The target is a response regulator from Cyanophyceae.

Target sequence: MATHKILVIDDSKVIRMRVKDMLPAGNFEVLEAKDGIEGLNFIRQEHPNLIMLDFLLPKMSGWEVFQQIQTSSDLQKIPLVLMSGRKEEVTEKITEPFEYFAFVEKPFEKKELMARILGIGTSEGHPHLESDTSPF

Starting nanobody, numbered sequentially along its chain: QVQLQESGGGLVQAGGSLRLSCAASGRTLSEFNVAWFRQTPGKEREFVAAILRFWFMTLYADSVKGRLTISRGNAKNTVSLQMNVLKPDDTAVYYCAAFGYAGGKLYDYWGQGTQVTVSS

In silico complex, binder last:
Amino acid sequence: MATHKILVIDDSKVIRMRVKDMLPAGNFEVLEAKDGIEGLNFIRQEHPNLIMLDFLLPKMSGWEVFQQIQTSSDLQKIPLVLMSGRKEEVTEKITEPFEYFAFVEKPFEKKELMARILGIGTSEGHPHLESDTSPF
Amino acid sequence: QVQLQESGGGLVQAGGSLRLSCAASGRTLSEFNVAWFRQTPGKEREFVAAILRFWFMTLYADSVKGRLTISRGNAKNTVSLQMNVLKPDDTAVYYCAAFGYAGGKLYDYWGQGTQVTVSS
Repeated sequence: MATHKILVIDDSKVIRMRVKDMLPAGNFEVLEAKDGIEGLNFIRQEHPNLIMLDFLLPKMSGWEVFQQIQTSSDLQKIPLVLMSGRKEEVTEKITEPFEYFAFVEKPFEKKELMARILGIGTSEGHPHLESDTSPF
Repeated sequence: QVQLQESGGGLVQAGGSLRLSCAASGRTLSEFNVAWFRQTPGKEREFVAAILRFWFMTLYADSVKGRLTISRGNAKNTVSLQMNVLKPDDTAVYYCAAFGYAGGKLYDYWGQGTQVTVSS
């Protein structure tokens, strides 16, 4: 039985399936949410160990979900990858460094996703917005 | 700064087992996400397995899932890779890497590698 949970929040079933296929095997299970309200409910109820969050979502946007997470000292420590079709959408709203946050621009490949995951939760607490030093 | 040294490589027959170890000095490995990569001559480095700093979440490449186990050695400041049911295709130099951020950039620390050779 898996001991950890990865939550994927994206309104596209195709994208959720692609993200699941990109994730390597491990001691985790994947939970899915199709909108921001369902996503935030799962975050509060399931306390996932990693969140993959689309920036543009119906009902409650990914930005709003992110903001709700930041109001909780416990939830804001959950490692989170923001996914967006445009880097500027994220960089215009998130200017402060975050220890538990990374960003990936859609479309992305498995190697880029893995690089962002490997960088989350390191000692510096800054979002990884540069690609100068990729482990791949 | 952290310095990494791999050990445990060698020659083994197909179907056999090896246990690789990554020892750190200078800093504690529990502060880092730690991964194993492998490389054969003329090819790019390939992700093998990772163990994340938080929750000890583990990740494995599809090519090795079910055969390899990554774990942390608390008292020894090490990360180990238990390799079972080895195949000739697993022959490679295996590298340990530790990942951290500084100044908004991803920094990585790498060991020198340990050779694993699997004979048929």

Every structure and outcome here is computed, and none rests on a measurement.

Round 1 makes the substitution A102→N in the binder's CDR3, and it is predicted to be neutral. The alanine only grazes target E124, and the asparagine finds no lasting partner, which suggests a position at the fringe of the interface. The starting design remains the current lead.

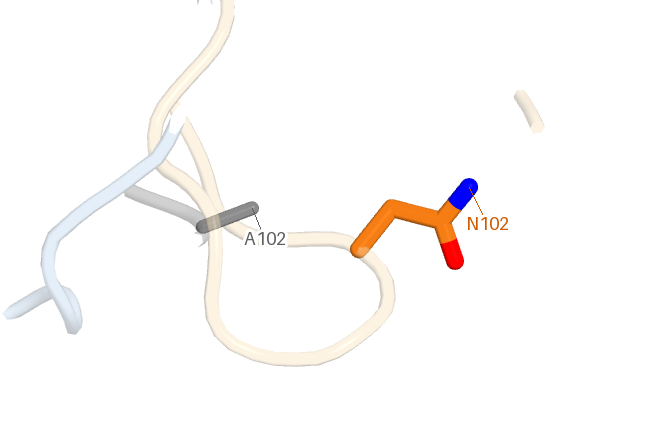
A102→N, with the old binder overlaid on the new pose, the old side chain in gray and the new in orange; target residues, blue in close-ups, are too distant to appear here. Here and below, any dashes link polar atoms that lie close in one sampled model; the description keeps to bonds found in a majority of the models.

Round 2 tries W55→N in CDR2, with no predicted gain or loss. The tryptophan rests against target N49 while its backbone hydrogen-bonds to target H4. Asparagine gives up that bond but stays against N49 and bonds to its backbone. The large ring thus seems dispensable, though the substitution is not kept.

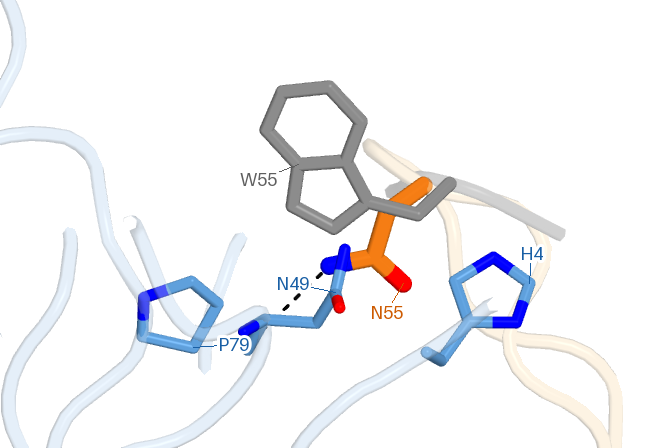
W55→N beside target H4, N49 and P79.

Round 3 combines F99→Q, G100→S and A102→L in CDR3, and the result is a far poorer predicted binder. In the current lead, F99 lies against target L118 and P135, while G100 and A102 merely brush the target. The variant cannot be placed reliably, so its contacts are unknown. Putting a polar amide between nonpolar partners is a plausible cause, but the three substitutions cannot be separated.

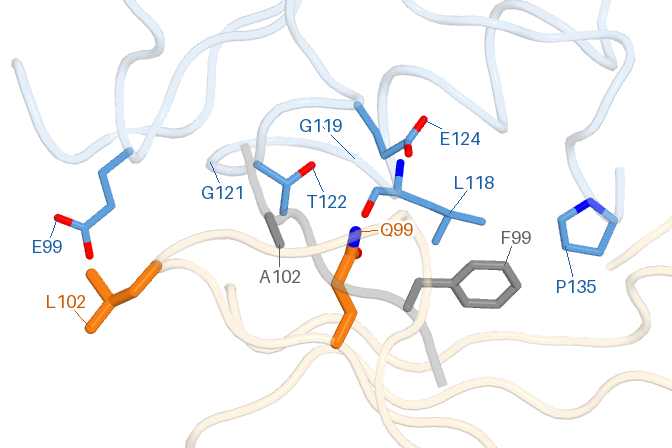
F99→Q and A102→L, with target residues including L118, T122, E124 and P135.

In round 4, the CDR3 substitution D108→T is predicted to be beneficial. Aspartate skims target S134 and P135, and threonine skims only P135, but the binder's framework residue F37 now settles against that proline too. Removing a charge beside a nonpolar contact may help it form, so the benefit could be indirect. This variant becomes the current lead.

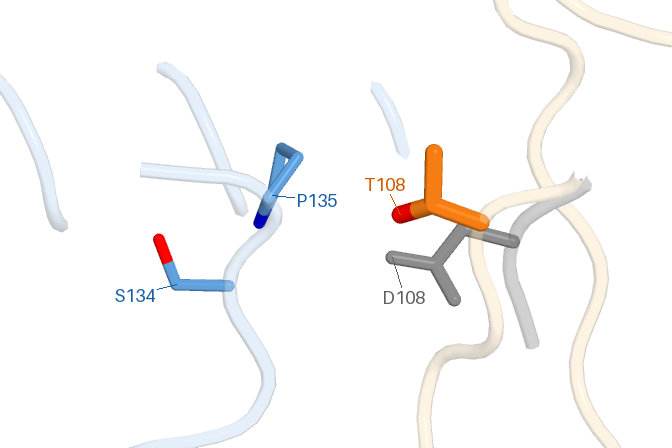
D108→T near target S134 and P135.

Round 5 introduces Y101→T, L106→W and T108→S, all in CDR3, for a predicted loss. Y101 lies along target G119, T122, S123 and H128. Threonine keeps the backbone pairing with T122 and adds hydrogen bonds nearby, but lets go of G119 and H128. W106 turns light contacts into firm ones with target G119 and T133 through P135, while S108 hardly reaches T133. The added packing does not rescue the combination, and the contacts single out no cause.

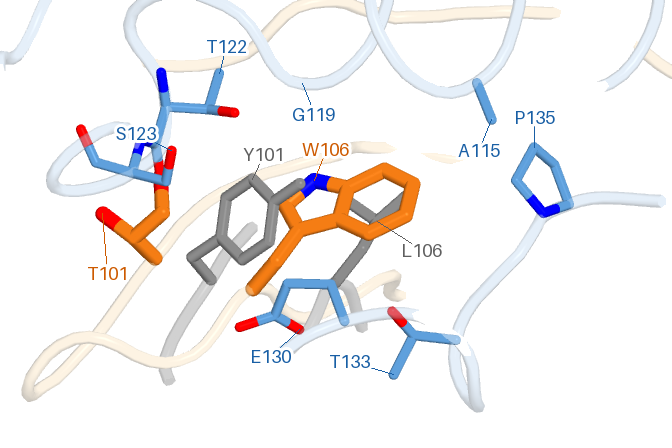
L106→W and Y101→T, with target residues including G119, T122, S123, T133 and P135.

Round 6 joins W55→G in CDR2 to G100→R and Y101→V in CDR3, giving a better predicted binder. Glycine loses the contact with target N49 but retains the backbone hydrogen bond to H4, which needs no side chain. V101 still meets target G119 and S123, and its backbone still bonds to T122. R100 sits loosely by target T122 and E124, where its positive charge may complement the glutamate, although no salt bridge appears. The credit belongs to the set, and all three join T108 in the current lead.

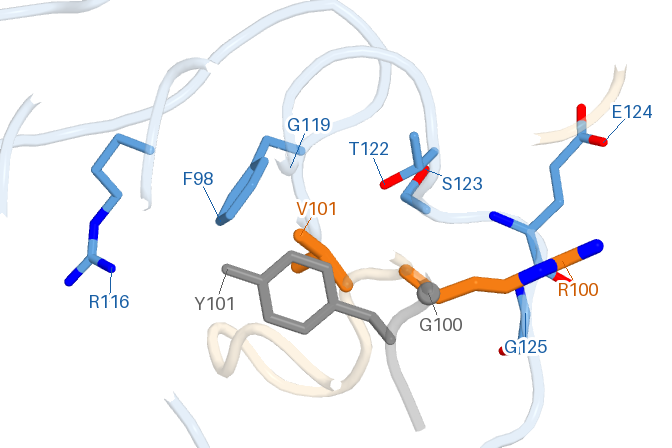
Y101→V and G100→R, with target residues including G119, T122, S123 and E124.

Round 7 brings N33→D in CDR1 with R100→Y and Y109→A in CDR3, a set predicted to be severely damaging. N33 hydrogen-bonds to the target backbone at L118 and I120, whereas aspartate engages G119 instead. An amide can donate hydrogen bonds to backbone carbonyls and a carboxylate cannot, which may explain part of the loss. The binder's new Y100 only grazes target T122, and position 109 has no lasting contact before or after.

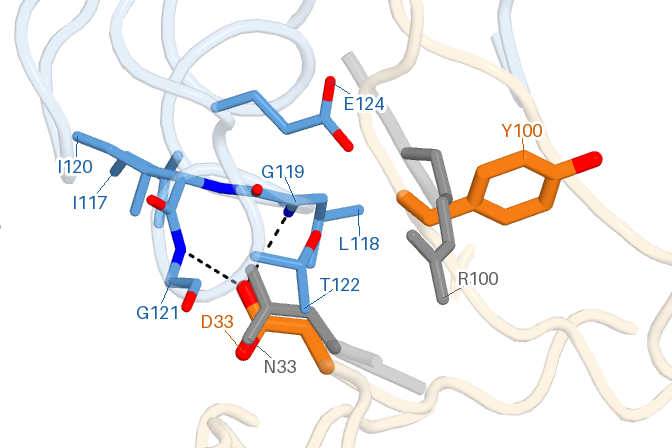
N33→D and R100→Y, with target I117 through T122 and E124.

Round 8 tests T108→I in CDR3, which is predicted to be deleterious. Isoleucine presses on target P135 more firmly than threonine does, yet binder F37 loses that proline and binder F47 loses target F136. The larger side chain appears to make its own contact at the framework's expense. T108 stays.

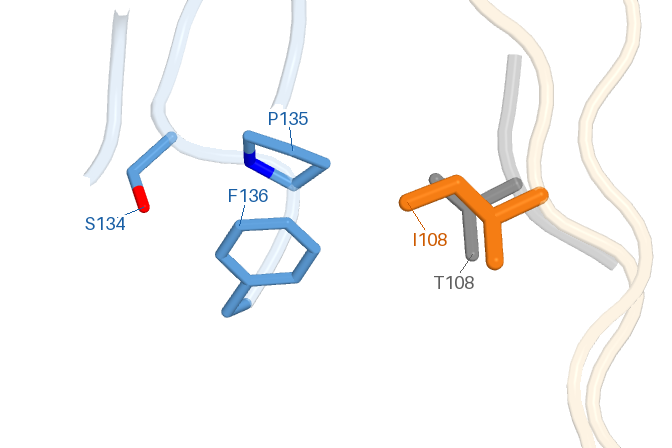
T108→I beside target S134, P135 and F136.

Round 9 makes L59→F in CDR2, a predicted gain. Leucine reaches target P24 and F28. Phenylalanine keeps both and extends to I6 on a strand and to M114 and I117 on a helix. Its broad ring probably fills a hydrophobic pocket that leucine only partly occupies. Nearby, binder M57 picks up target L50, and the backbone of binder F56 bonds to target N27. F59 enters the current lead.

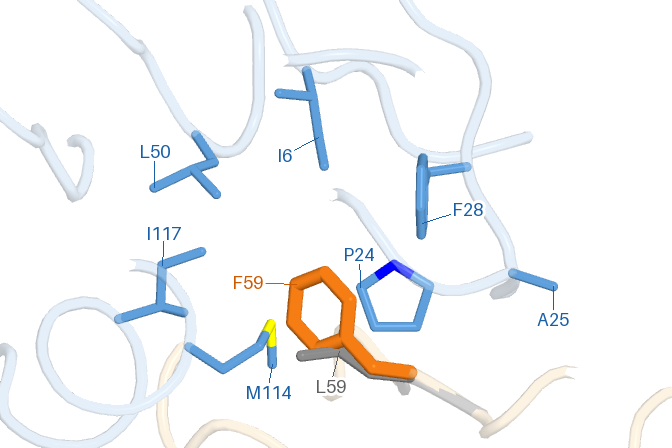
L59→F among target I6, P24, A25, F28, L50, M114 and I117.

Round 10 combines N33→M in CDR1 with M57→L and T58→A in CDR2, and the predicted loss is large. M33 still touches target L118 but cannot reproduce the amide's bonds to the backbone of L118 and I120. A58 holds target N27 through its backbone alone, having no hydroxyl, while L57 keeps the methionine's partners and adds target F28. The binder shifts, and its F59 loses target I6 and I117. The missing polar groups are reasonable suspects, though neither is tested alone.

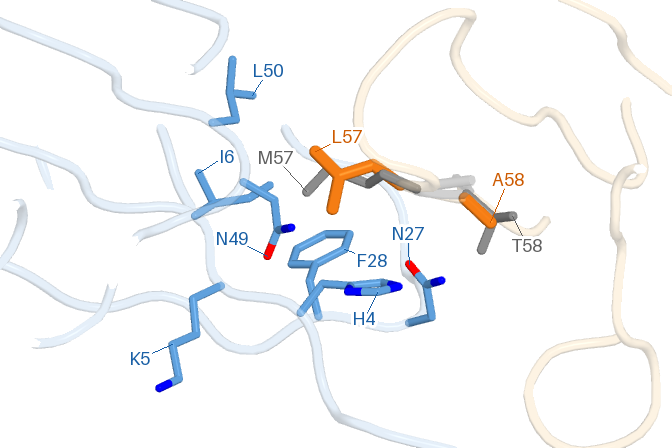
M57→L and T58→A, with target residues including H4, I6, N27, F28 and L50.

With F54→V and F59→L in CDR2 and F99→I in CDR3, round 11 yields a poorer predicted binder. Each aromatic ring gives way to a smaller aliphatic group, and each position covers less of the target: V54 loses P79 and I120, L59 loses I6, M114 and I117, and I99 loses P135. Round 9 already favors phenylalanine over leucine at 59, so the cost of the other two substitutions is uncertain.

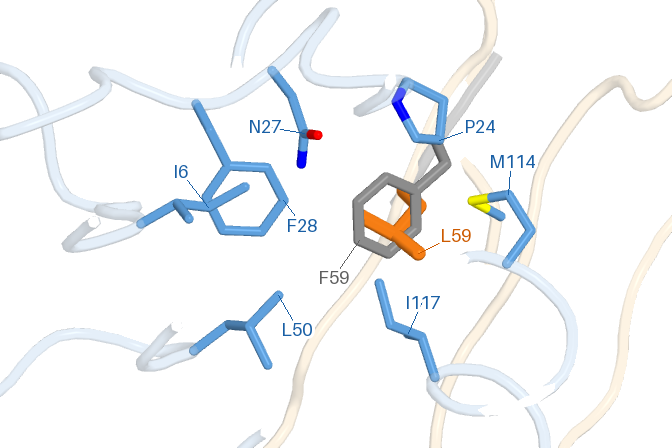
F59→L, with target residues including I6, P24, F28, M114 and I117.

Round 12 changes only F59→R, which is predicted to be strongly deleterious. The phenylalanine sits among nonpolar target side chains, and with arginine no dependable binding arrangement emerges. A likely reason is the cost of burying a charge in a pocket that offers it no partner.

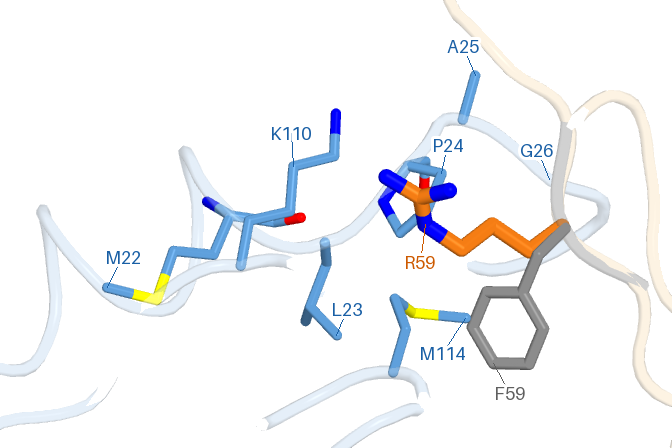
F59→R, overlaid on the earlier design's pose, with target M22 through G26, K110 and M114.

In round 13, F59→I is predicted to be damaging. Isoleucine retains target P24, F28 and M114 but falls short of I6 and I117, and the backbones of binder F56 and T58 lose their bonds to target N27. Taken with leucine and arginine, this suggests that the pocket needs reach and shape as well as nonpolar character.

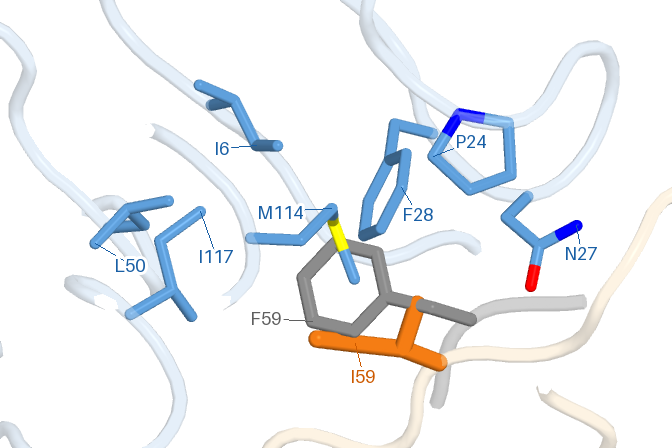
F59→I, with target residues including I6, P24, F28, M114 and I117.

Round 14 puts L52→Y and R53→K in CDR2 alongside T108→N in CDR3, producing a much poorer predicted binder. R53 forms a salt bridge with target E99 and bonds to the backbone of G121. Lysine, despite its like charge, does neither and turns to target T122. Y52 and N108 add hydrogen bonds to target I117 and T133 respectively, but the binder moves, and its F54 leaves target Y100, I120 and G121. The new bonds apparently cannot offset this disruption.

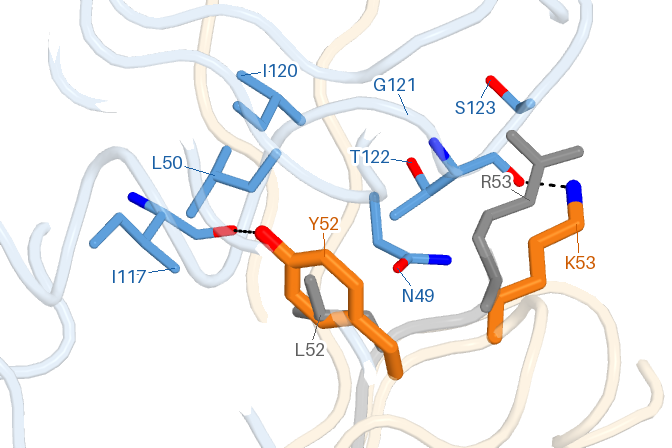
L52→Y and R53→K, with target residues including I117, I120, G121 and T122.

Round 15 makes G55→R and T58→K in CDR2 and G104→K in CDR3, at a predicted loss. R55 keeps the backbone bond to target H4 and adds contact with N49, while K104 engages target H126 and E130. K58 retains its backbone bond to target N27 but lacks those made by the threonine hydroxyl. That may be the cost, although the combined change leaves the cause open.

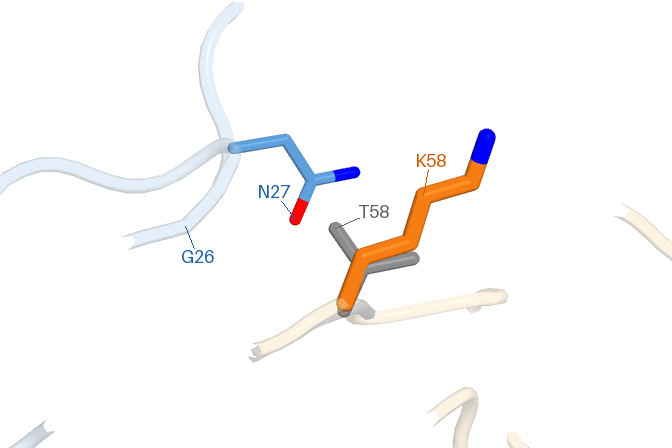
T58→K beside target G26 and N27.

Round 16 tries F56→Y in CDR2, which is predicted to be tolerated, with no advantage. F56 binds target N27 through its backbone, whereas tyrosine only brushes H4 and N27. Neither ring lies firmly on the target, which may be why an added hydroxyl matters little. The current lead keeps F56.

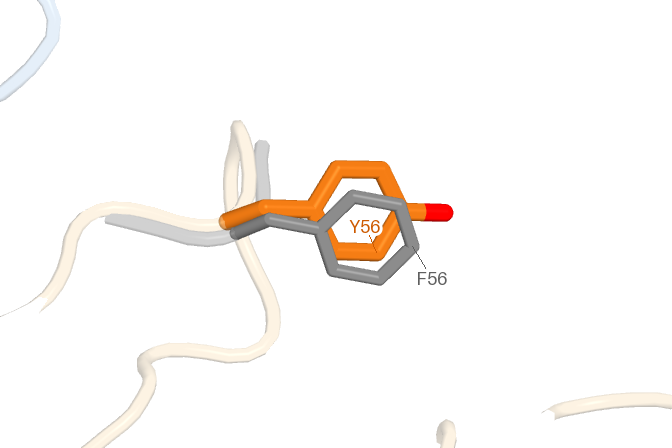
F56→Y, with no target residue near enough to be drawn.

Round 17 combines F59→L in CDR2 with R100→V and G104→S in CDR3, and the variant is a poorer predicted binder. Leucine again withdraws from target I6, M114 and I117. V100 rests on target E124, which also gains a salt bridge from binder R27, and S104 only skims target R116. These peripheral contacts seem unable to make up for a less well filled pocket.

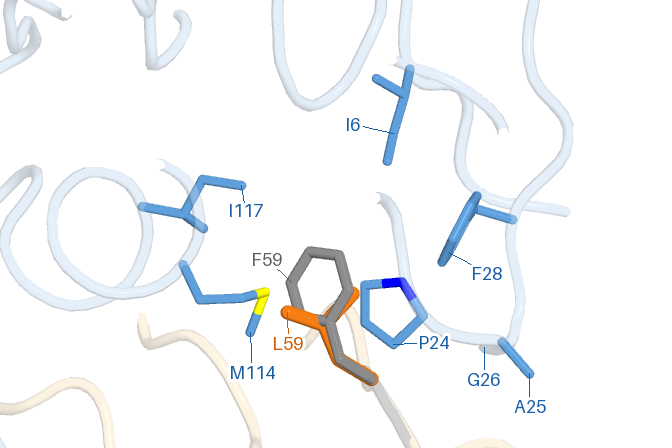
F59→L among target I6, P24, A25, G26, F28, M114 and I117.

The best design overall is the one from round 9, carrying W55→G, L59→F, G100→R, Y101→V and D108→T. It is a far better predicted binder than the starting nanobody, and its interface is modelled with confidence.

Final sequence: QVQLQESGGGLVQAGGSLRLSCAASGRTLSEFNVAWFRQTPGKEREFVAAILRFGFMTFYADSVKGRLTISRGNAKNTVSLQMNVLKPDDTAVYYCAAFRVAGGKLYTYWGQGTQVTVSS

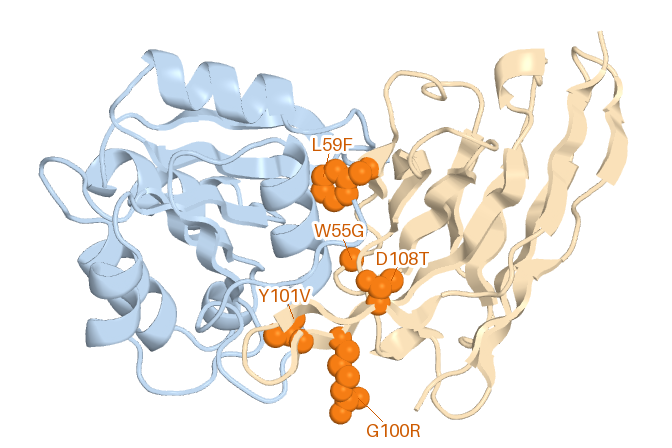
The whole final complex, with the target in pale blue, the binder in pale orange and the side chains that differ from the start as orange spheres.

For this target, the predictions favor a binder whose CDR2 fills the hydrophobic pocket formed by target I6, P24, F28, M114 and I117. Phenylalanine at binder position 59 is the best of the residues tried there, supported by nonpolar L52 and M57. Other binder aromatics extend the interface: F54 lies on target P79 and Y100, F99 on L118 and P135, and framework F37, F47 and W110 around P135 and F136.

The favored polar contacts are specific: the binder's N33 amide with the target backbone at L118 and I120, its R53 with target E99, and its T58 hydroxyl with target N27. The evidence for these, as for F54 and F99, comes from combined substitutions. Binder positions 55 and 101 hydrogen-bond through their backbones and can do without large rings, and at 108 a small, uncharged threonine is preferred to aspartate or isoleucine.

The predictions disfavor arginine or a smaller aliphatic side chain at binder position 59, nonpolar bulk at 108, and combinations that trade the established polar contacts for new ones at the edge of the interface.